The target is the EH domain of Increased rDNA silencing protein 4 from Yarrowia lipolytica.

Target sequence: MSGENIGNDDVVVSDQNDAVHGYIVSRLWRRSRLPDERLSDIWELVDRCNDGTLDREGFLVGMWLVDQCLYGRKLPNKVDPRVWGSVGRL

Starting nanobody, numbered sequentially along the chain: QVQLVESGGGLVQPGGSLRLSCAASGSTAFSLYSGWYRQAPGKQRELVAHIFGARFTNYADSVKGRFTISRDNAKNTVYLQMNSLKPEDTAVYYCNEVLVFDDDDDESTLSGYESWGQGTQVTVSS

In silico complex, binder last:
């Protein structure tokens, strides 16, 4: 993969009921060139299913966190439950 | 305490253009999501355009190719550029934001909330 960023045309998240398999997420996020340790930290922040997949909300916030790390912002230790509620209503 | 203030609405002839702005005043929150919705009389509020983070834009089919959502982080403002306006675009337009920030108590929690503007009227009439 060529870039420091993840393009939004590389993976199509299926309908809102479907989860994204961790293998697909891992492959997509490694395109960012962030260290695997950092990607693991992001996964732990957004993993709400605890089954090897991310739900829609986890995938979207995870992609946002990857971008924040690429811009030099450090990761939080946790995400407030109200953020999940807000994203889920979108 | 962030307040969303919409501007840029008005009366315009068909084929004209308007640029809506939605400014978030107050703290230095970051936008996780910005959206423009509209509601015509007697209809339900519908999504017009949104942007999630920096990457995932979506537009209603009825506005694709004519409207563009964008964000200026320096001004903490989201825009909707509306070109080739048609009478059916007449509605009250609302901005919606999911804003996130570092919690003051330890800066290790990503906190956030959803906010809506009060709306700006767009009228397209010959």
């Amino acid at each position: 993969m060529s870039g420091e960023n993840i393009g939004n045309d590389d993976v199509v998240v299926s309908d809102q009921n479907d989860a994204v398999h961790g293998y697909i997420v891992s492959r997509l996020w490694r395109r960012s060139r962030l260290p695997d340790e950092r990607l693991s930290d992001i996964w732990e922040l957004v993993d709400r299913c605890n089954d090897g997949t991310l739900d829609r909300e986890g995938f979207l916030v995870g992609m946002w966190l990857v971008d924040q790390c690429l811009y030099g912002r450090k990761l939080p230790n946790k995400v407030d439950p109200r953020v999940w509620g807000s994203v889920g209503r979108l | 305490q962030v307040q969303l203030v919409e501007s840029g609405g008005g009366l315009v002839q068909p084929g004209g253009s308007l640029r809506l702005s939605c400014a978030a005043s107050g703290s230095t929150a970051f936008s996780l999501y910005s959206g423009w919705y509209r509601q015509a009389p007697g209809k339900q509020r519908e999504l017009v355009a949104h942007i999630f983070g920096a990457r995932f834009t979506n537009y209603a089919d009825s506005v694709k190719g004519r409207f563009t959502i964008s964000r200026d982080n320096a001004k903490n403002t989201v825009y909707l550029q509306m070109n080739s306006l048609k009478p059916e675009d007449t509605a009250v337009y609302y901005c919606n934001e999911v804003l996130v920030f570092d919690d003051d108590d330890d800066e290790s929690t990503l906190s956030g909330y959803e906010s809506w503007g009060q709306g700006t009227q767009v009228t397209v009439s010959s």

Every structure and binding change described here is a computed prediction, and none has been confirmed by measurement.

## N58E + V100L + E114D

The binder's V100 packs on target W64 and V83, its E114 forms a salt bridge with target R89, and its N58 makes no steady contact. Is N58E + V100L + E114D predicted to outperform the starting design? No, it underperforms badly, with no reliable pose. Leucine may crowd W64, but the changes cannot be separated. The start remains the running best.

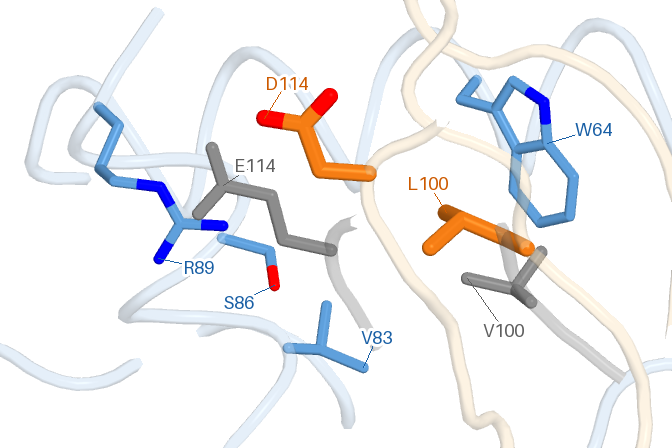
V100L and E114D near target W64, V83 and R89, with old side chains gray, new ones orange and target residues blue. Throughout, dashed lines are the polar contacts of just the one model drawn; some don't hold up in repeat predictions, and the text doesn't count them.

## L32Q + Y33L

In CDR1, L32 rests on target W64 and Y33 on target L90. After L32Q + Y33L, does predicted binding go down? Yes, sharply, and no convincing complex emerges. A polar glutamine probably suits tryptophan poorly, and leucine may not replace the ring at 33.

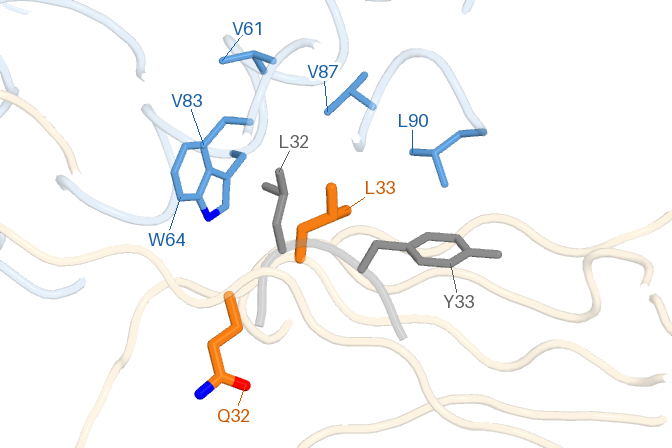
L32Q and Y33L near target W64 and L90.

## R55Y + F56S + T109Y

The binder's R55 touches target I6, N8 and M63 and pairs with D67. Its F56 covers target N8, L60 and M63, and its T109 meets K78 and D80. Would R55Y + F56S + T109Y be expected to hold the target more firmly? No, far less firmly, and the pose is uncertain. Losing both a charge and a hydrophobic ring plausibly undermines CDR2.

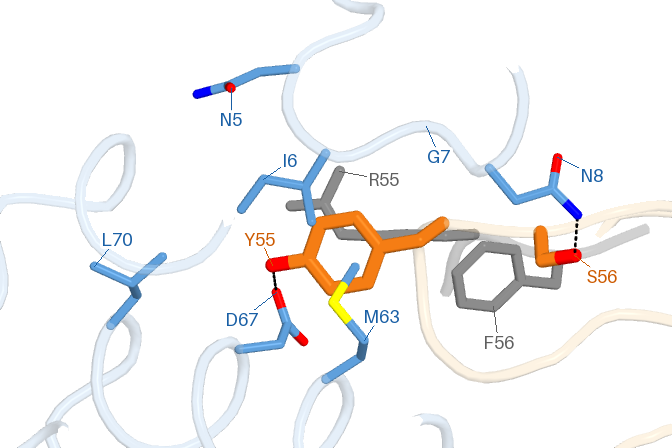
R55Y and F56S near target N8, M63 and D67.

## L32F + Y33G + S108G

Binder L32 and Y33 contact target W64 and L90, while S108 bonds backbone to backbone with target N77 and K78. Does L32F + Y33G + S108G beat the running best in predicted binding? No, it falls far short, without a settled pose. The glycines remove side chains and may loosen both loops.

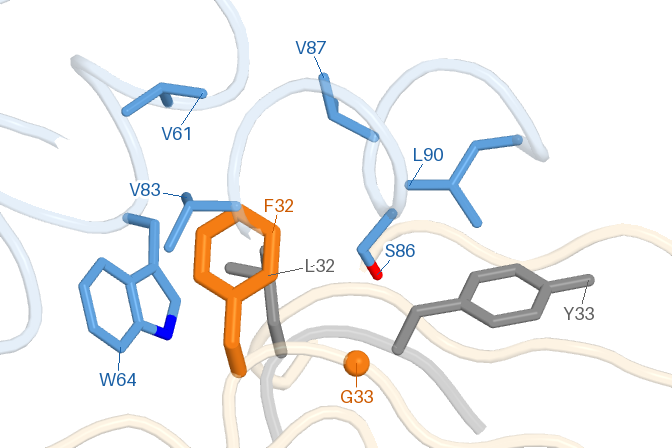
L32F and Y33G near target W64, V83 and L90.

## R55M + L110Y + S111H

Binder R55 supplies the salt bridge to target D67. L110 packs on target W64 and P76 and bonds to the backbone of K78 and D80, while S111 grazes D80 and V83. Does R55M + L110Y + S111H lower predicted binding? Yes, greatly, leaving no trustworthy pose. Methionine cannot pair with aspartate, and the new rings may be too bulky.

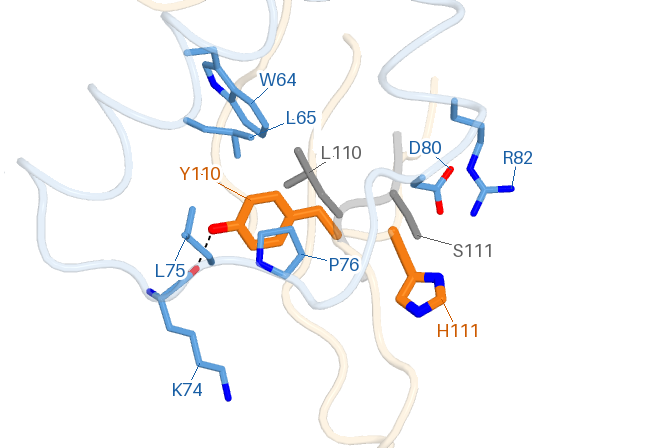
L110Y and S111H near target W64, P76 and D80.

## F52I + F56D + E114Y

Binder F52 lies on target L60, V87 and L90, F56 on N8, L60 and M63, and E114 pairs with R89. Would F52I + F56D + E114Y tighten the modelled grip? No, it weakens it greatly, and placement is unreliable. Putting a charge on a hydrophobic patch is probably costly, as is giving up a salt bridge.

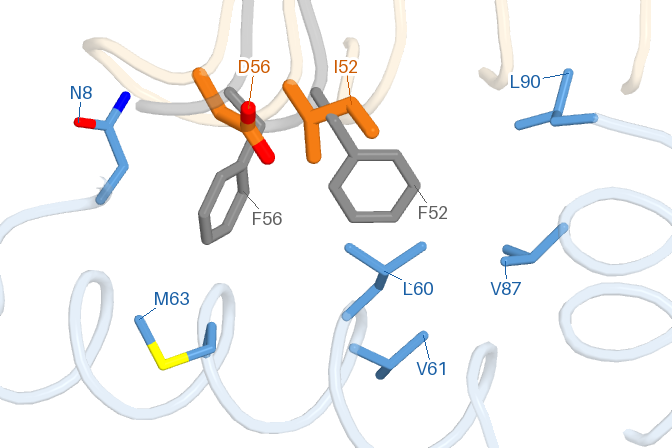
F52I and F56D near target L60, M63 and V87, with the variant laid onto the earlier design's pose.

## S31G + G53V + G112N

Binder S31 and G53 only brush target W64, and G112 brushes V83. Is S31G + G53V + G112N predicted to outperform the running best? No, it does far worse and has no dependable pose. Such faint contacts explain little, though the glycines may allow tight turns or close approach.

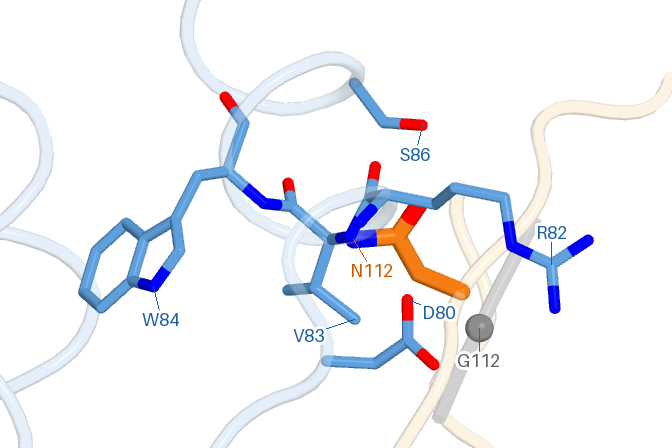
G112N near target R82, V83 and S86, with the variant laid onto the earlier design's pose.

## L32P + Y33H

Binder L32 again starts on target W64, and Y33 on L90. With L32P + Y33H, does predicted binding drop? Yes, plainly, and the pose shifts. P32 touches target W64 and V83, but H33 sits on S86 in place of L90. The binder's F30 and H50 gain contacts, while R55 loses some with target I6, N8 and D67. The rearrangement seems to cost more than it brings.

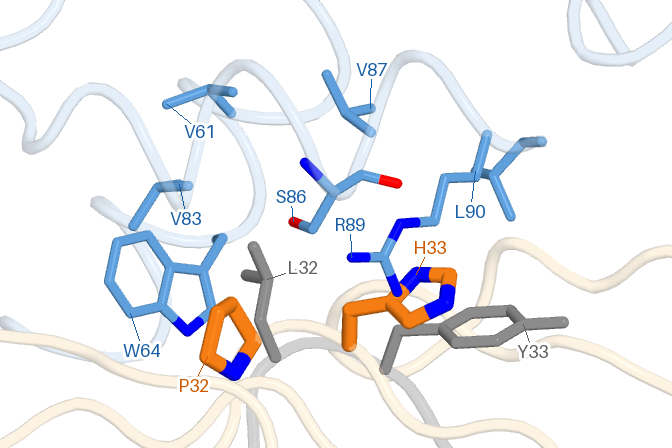
L32P and Y33H near target W64, V83, S86 and L90.

## F30W + V98I

Binder F30 leans on target R73, and V98 on S86 and L90. Would F30W + V98I be expected to hold on more firmly? Yes, much more firmly, and it becomes the running best. W30 adds target W64 to its contacts, and I98 adds V87. Binder E107 gains a backbone hydrogen bond to target N77 and L110 reaches V79, although CDR2 loses contacts with N8 and S108 loses its bond to K78. Slightly larger hydrophobic side chains probably fill spare room, but neither change can claim the gain alone.

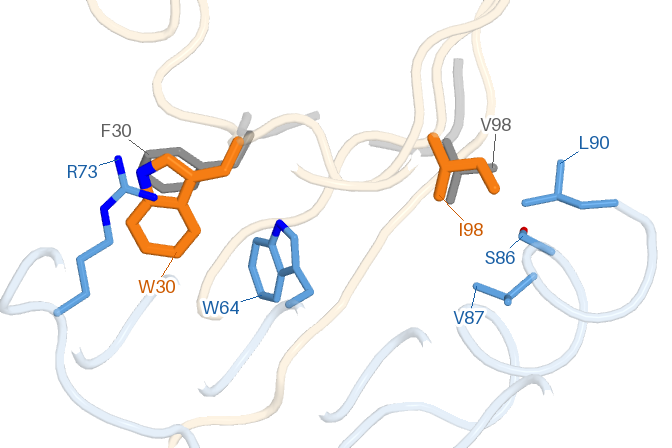
F30W and V98I near target W64, R73, V87 and L90.

## S31G + G53L + F56M

Binder S31 now makes a backbone hydrogen bond to target W64, G53 skims that residue, and F56 covers F59, L60 and M63. Does S31G + G53L + F56M outperform the running best in the prediction? No, it trails far behind, with no credible pose. There may be no room for leucine at 53, and methionine lacks the flat face of phenylalanine.

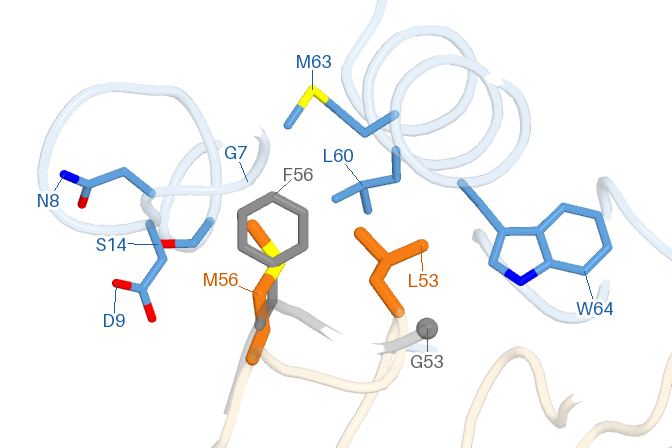
G53L and F56M near target L60, M63 and W64.

## Y33L + E107V

Binder Y33 touches target L90, and E107 makes a backbone hydrogen bond to N77. Does predicted binding fall after Y33L + E107V? Yes, steeply, and the pose is unresolved. Y33L recurs with a different partner, which casts suspicion on it without isolating it.

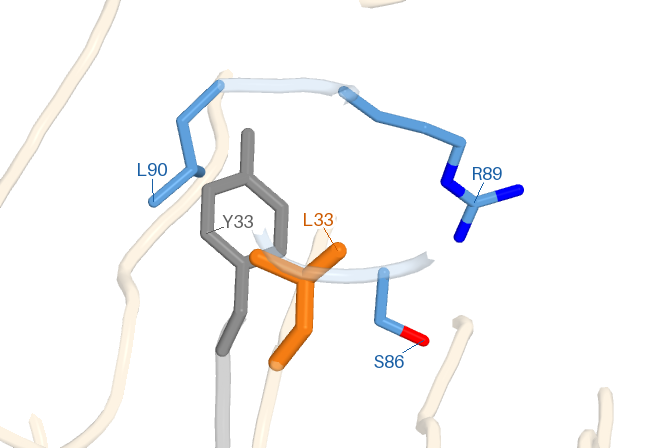
Y33L near target S86, R89 and L90.

## E107Y + T109P

Binder E107 and T109 lie along the target loop at N77, K78 and D80. Would E107Y + T109P give a firmer predicted hold? No, a far weaker one, with no clear pose. Proline may distort a stretch that pairs with the target's backbone.

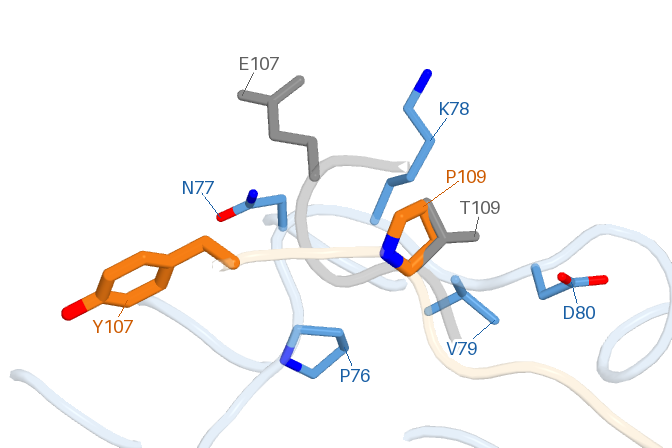
E107Y and T109P near target N77, K78 and D80.

## S31N + F56V

Binder S31 bonds to target W64, and F56 spans F59, L60 and M63. Is S31N + F56V predicted to outperform the running best? No, it underperforms by a wide margin. N31 keeps the backbone bond, but V56 merely grazes target N8, and binder R55 stops packing on D67. Valine appears too short to cover the hydrophobic patch.

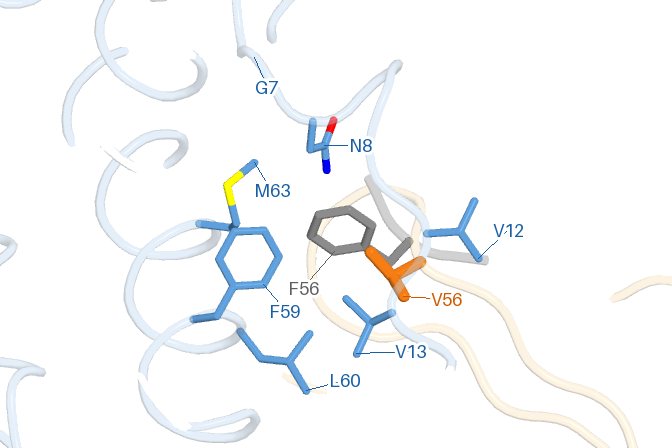
F56V near target N8, F59, L60 and M63.

## Y33F + F52R + T109I

Binder F52 sits among target L60, V61, V87 and L90, with Y33 on L90 and T109 on K78 and D80. Does Y33F + F52R + T109I reduce predicted binding? Yes, heavily, and the binder cannot be placed reliably. A charged arginine among hydrophobic residues is the likeliest cause.

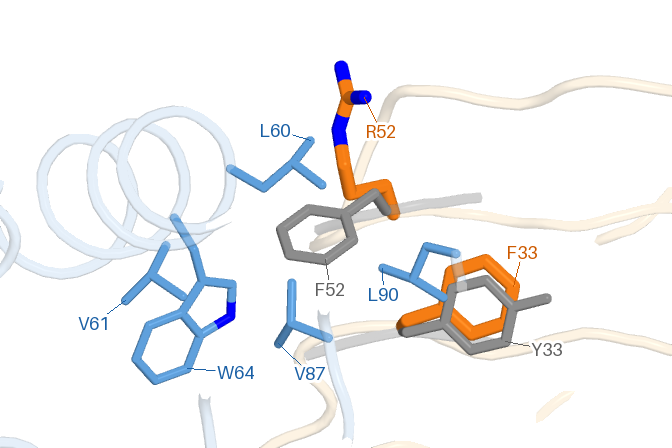
F52R and Y33F near target L60, V87 and L90.

## L32M + E107D + E114D

Binder L32 contacts target W64, E107 bonds to N77, and E114 pairs with R89. Would L32M + E107D + E114D be expected to grip more firmly? Yes, plainly so, and it becomes the running best. M32 reaches target V61 and V83 as well as W64, though binder F52 lets go of V61. D107 keeps its bond, and D114 keeps the salt bridge while adding a hydrogen bond to target S86. Flexible methionine and the shorter acid at 114 may both help, so E114D was probably not what sank the first variant.

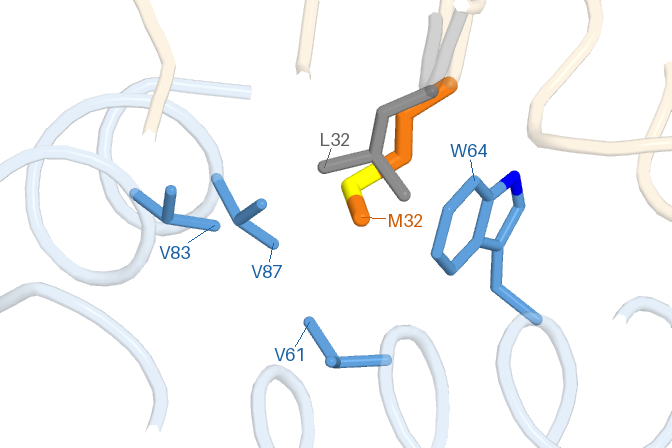
L32M near target V61, W64 and V83.

## F56L + I98V + D107L

Binder F56 covers target L60 and M63, I98 touches S86, V87 and L90, and D107 bonds to N77. Does F56L + I98V + D107L surpass the running best in modelled binding? No, it is far worse. L107 keeps the backbone bond, but V98 loses target V87 and L56 moves to N8. Binder R55 trades packing on target M63 and D67 for I6. The smaller side chains apparently leave hydrophobic surface uncovered.

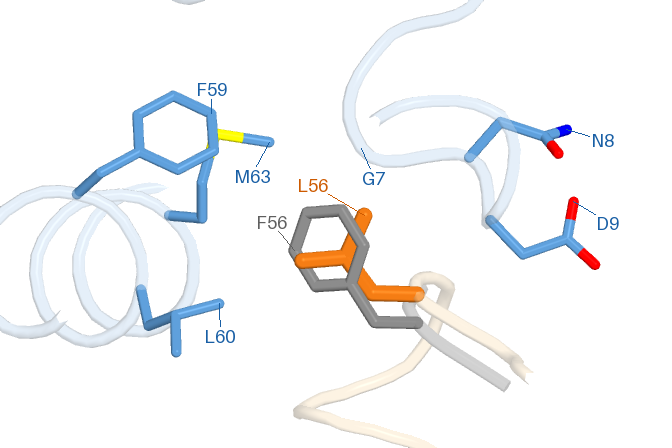
F56L near target N8, L60 and M63.

## F52L + R55G

Binder F52 bridges target L60, V87 and L90, while R55 packs on M63 and pairs with D67. After F52L + R55G, does predicted binding go down? Yes, a long way. L52 retains only target L60, and G55 has no steady contact. Binder A54 meets D67, but F56 loses L60 and D114 its bond to S86. Both the ring's reach and the arginine are probably missed.

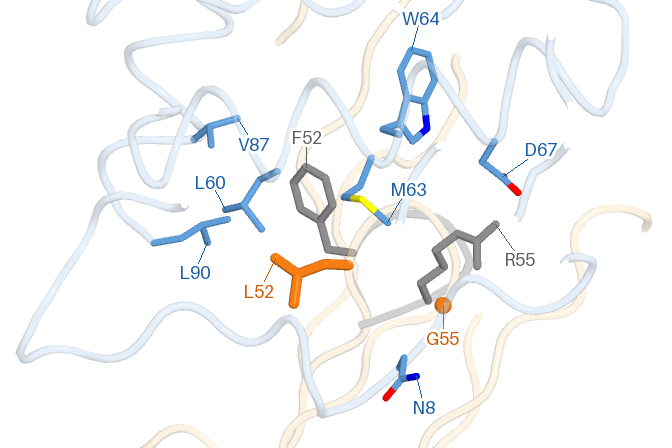
F52L and R55G near target L60, D67, V87 and L90.

## R55L + D107L

Binder R55 packs on target M63 and D67 and forms a salt bridge with the latter, and D107 bonds to N77. Would R55L + D107L hold more firmly in the prediction? No, far less firmly. L55 preserves the packing without the salt bridge, L107 loses steady contact, and binder W30 leaves target W64. This suggests that packing cannot replace the charge at 55, although D107L may contribute.

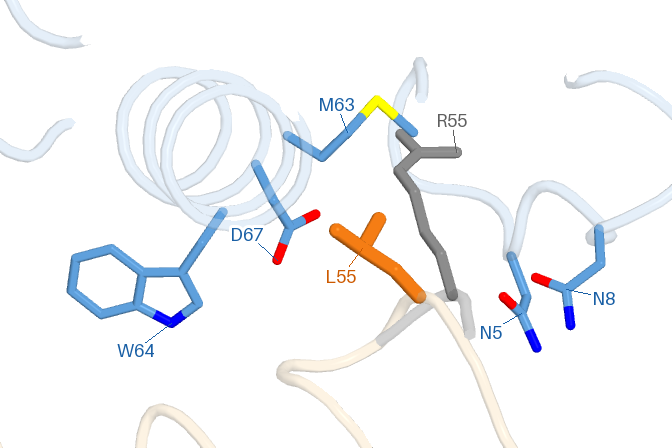
R55L near target M63 and D67.

## What this target wants

The best design overall carries F30W + L32M + V98I + E107D + E114D and is predicted to bind far better than the start, with a confidently modelled interface.

Final sequence: QVQLVESGGGLVQPGGSLRLSCAASGSTAWSMYSGWYRQAPGKQRELVAHIFGARFTNYADSVKGRFTISRDNAKNTVYLQMNSLKPEDTAVYYCNEILVFDDDDDDSTLSGYDSWGQGTQVTVSS

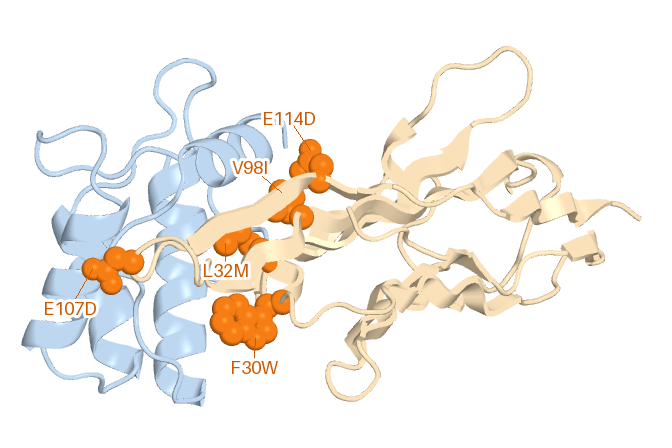
The final complex, with the target pale blue, the binder pale orange and side chains that differ from the start as orange spheres.

The predictions favor generous hydrophobic cover of the target's helices. Binder W30, M32, V100 and L110 surround target W64. Binder F52 and F56 lay aromatic rings over L60, with F56 reaching M63, while Y33, F52 and I98 cover L90 and the last two also reach V87.

They also favor two charge pairs, binder R55 with target D67 and an acid at binder 114 with target R89, along with an undistorted stretch from binder 107 to 110 that hydrogen-bonds to target N77, K78 and D80.

They disfavor variants that shrink or add charge to positions 52 and 56, remove the arginine at 55, replace Y33, enlarge G53 or put proline at 109. Every variant combines several changes, so each single-position preference remains an inference.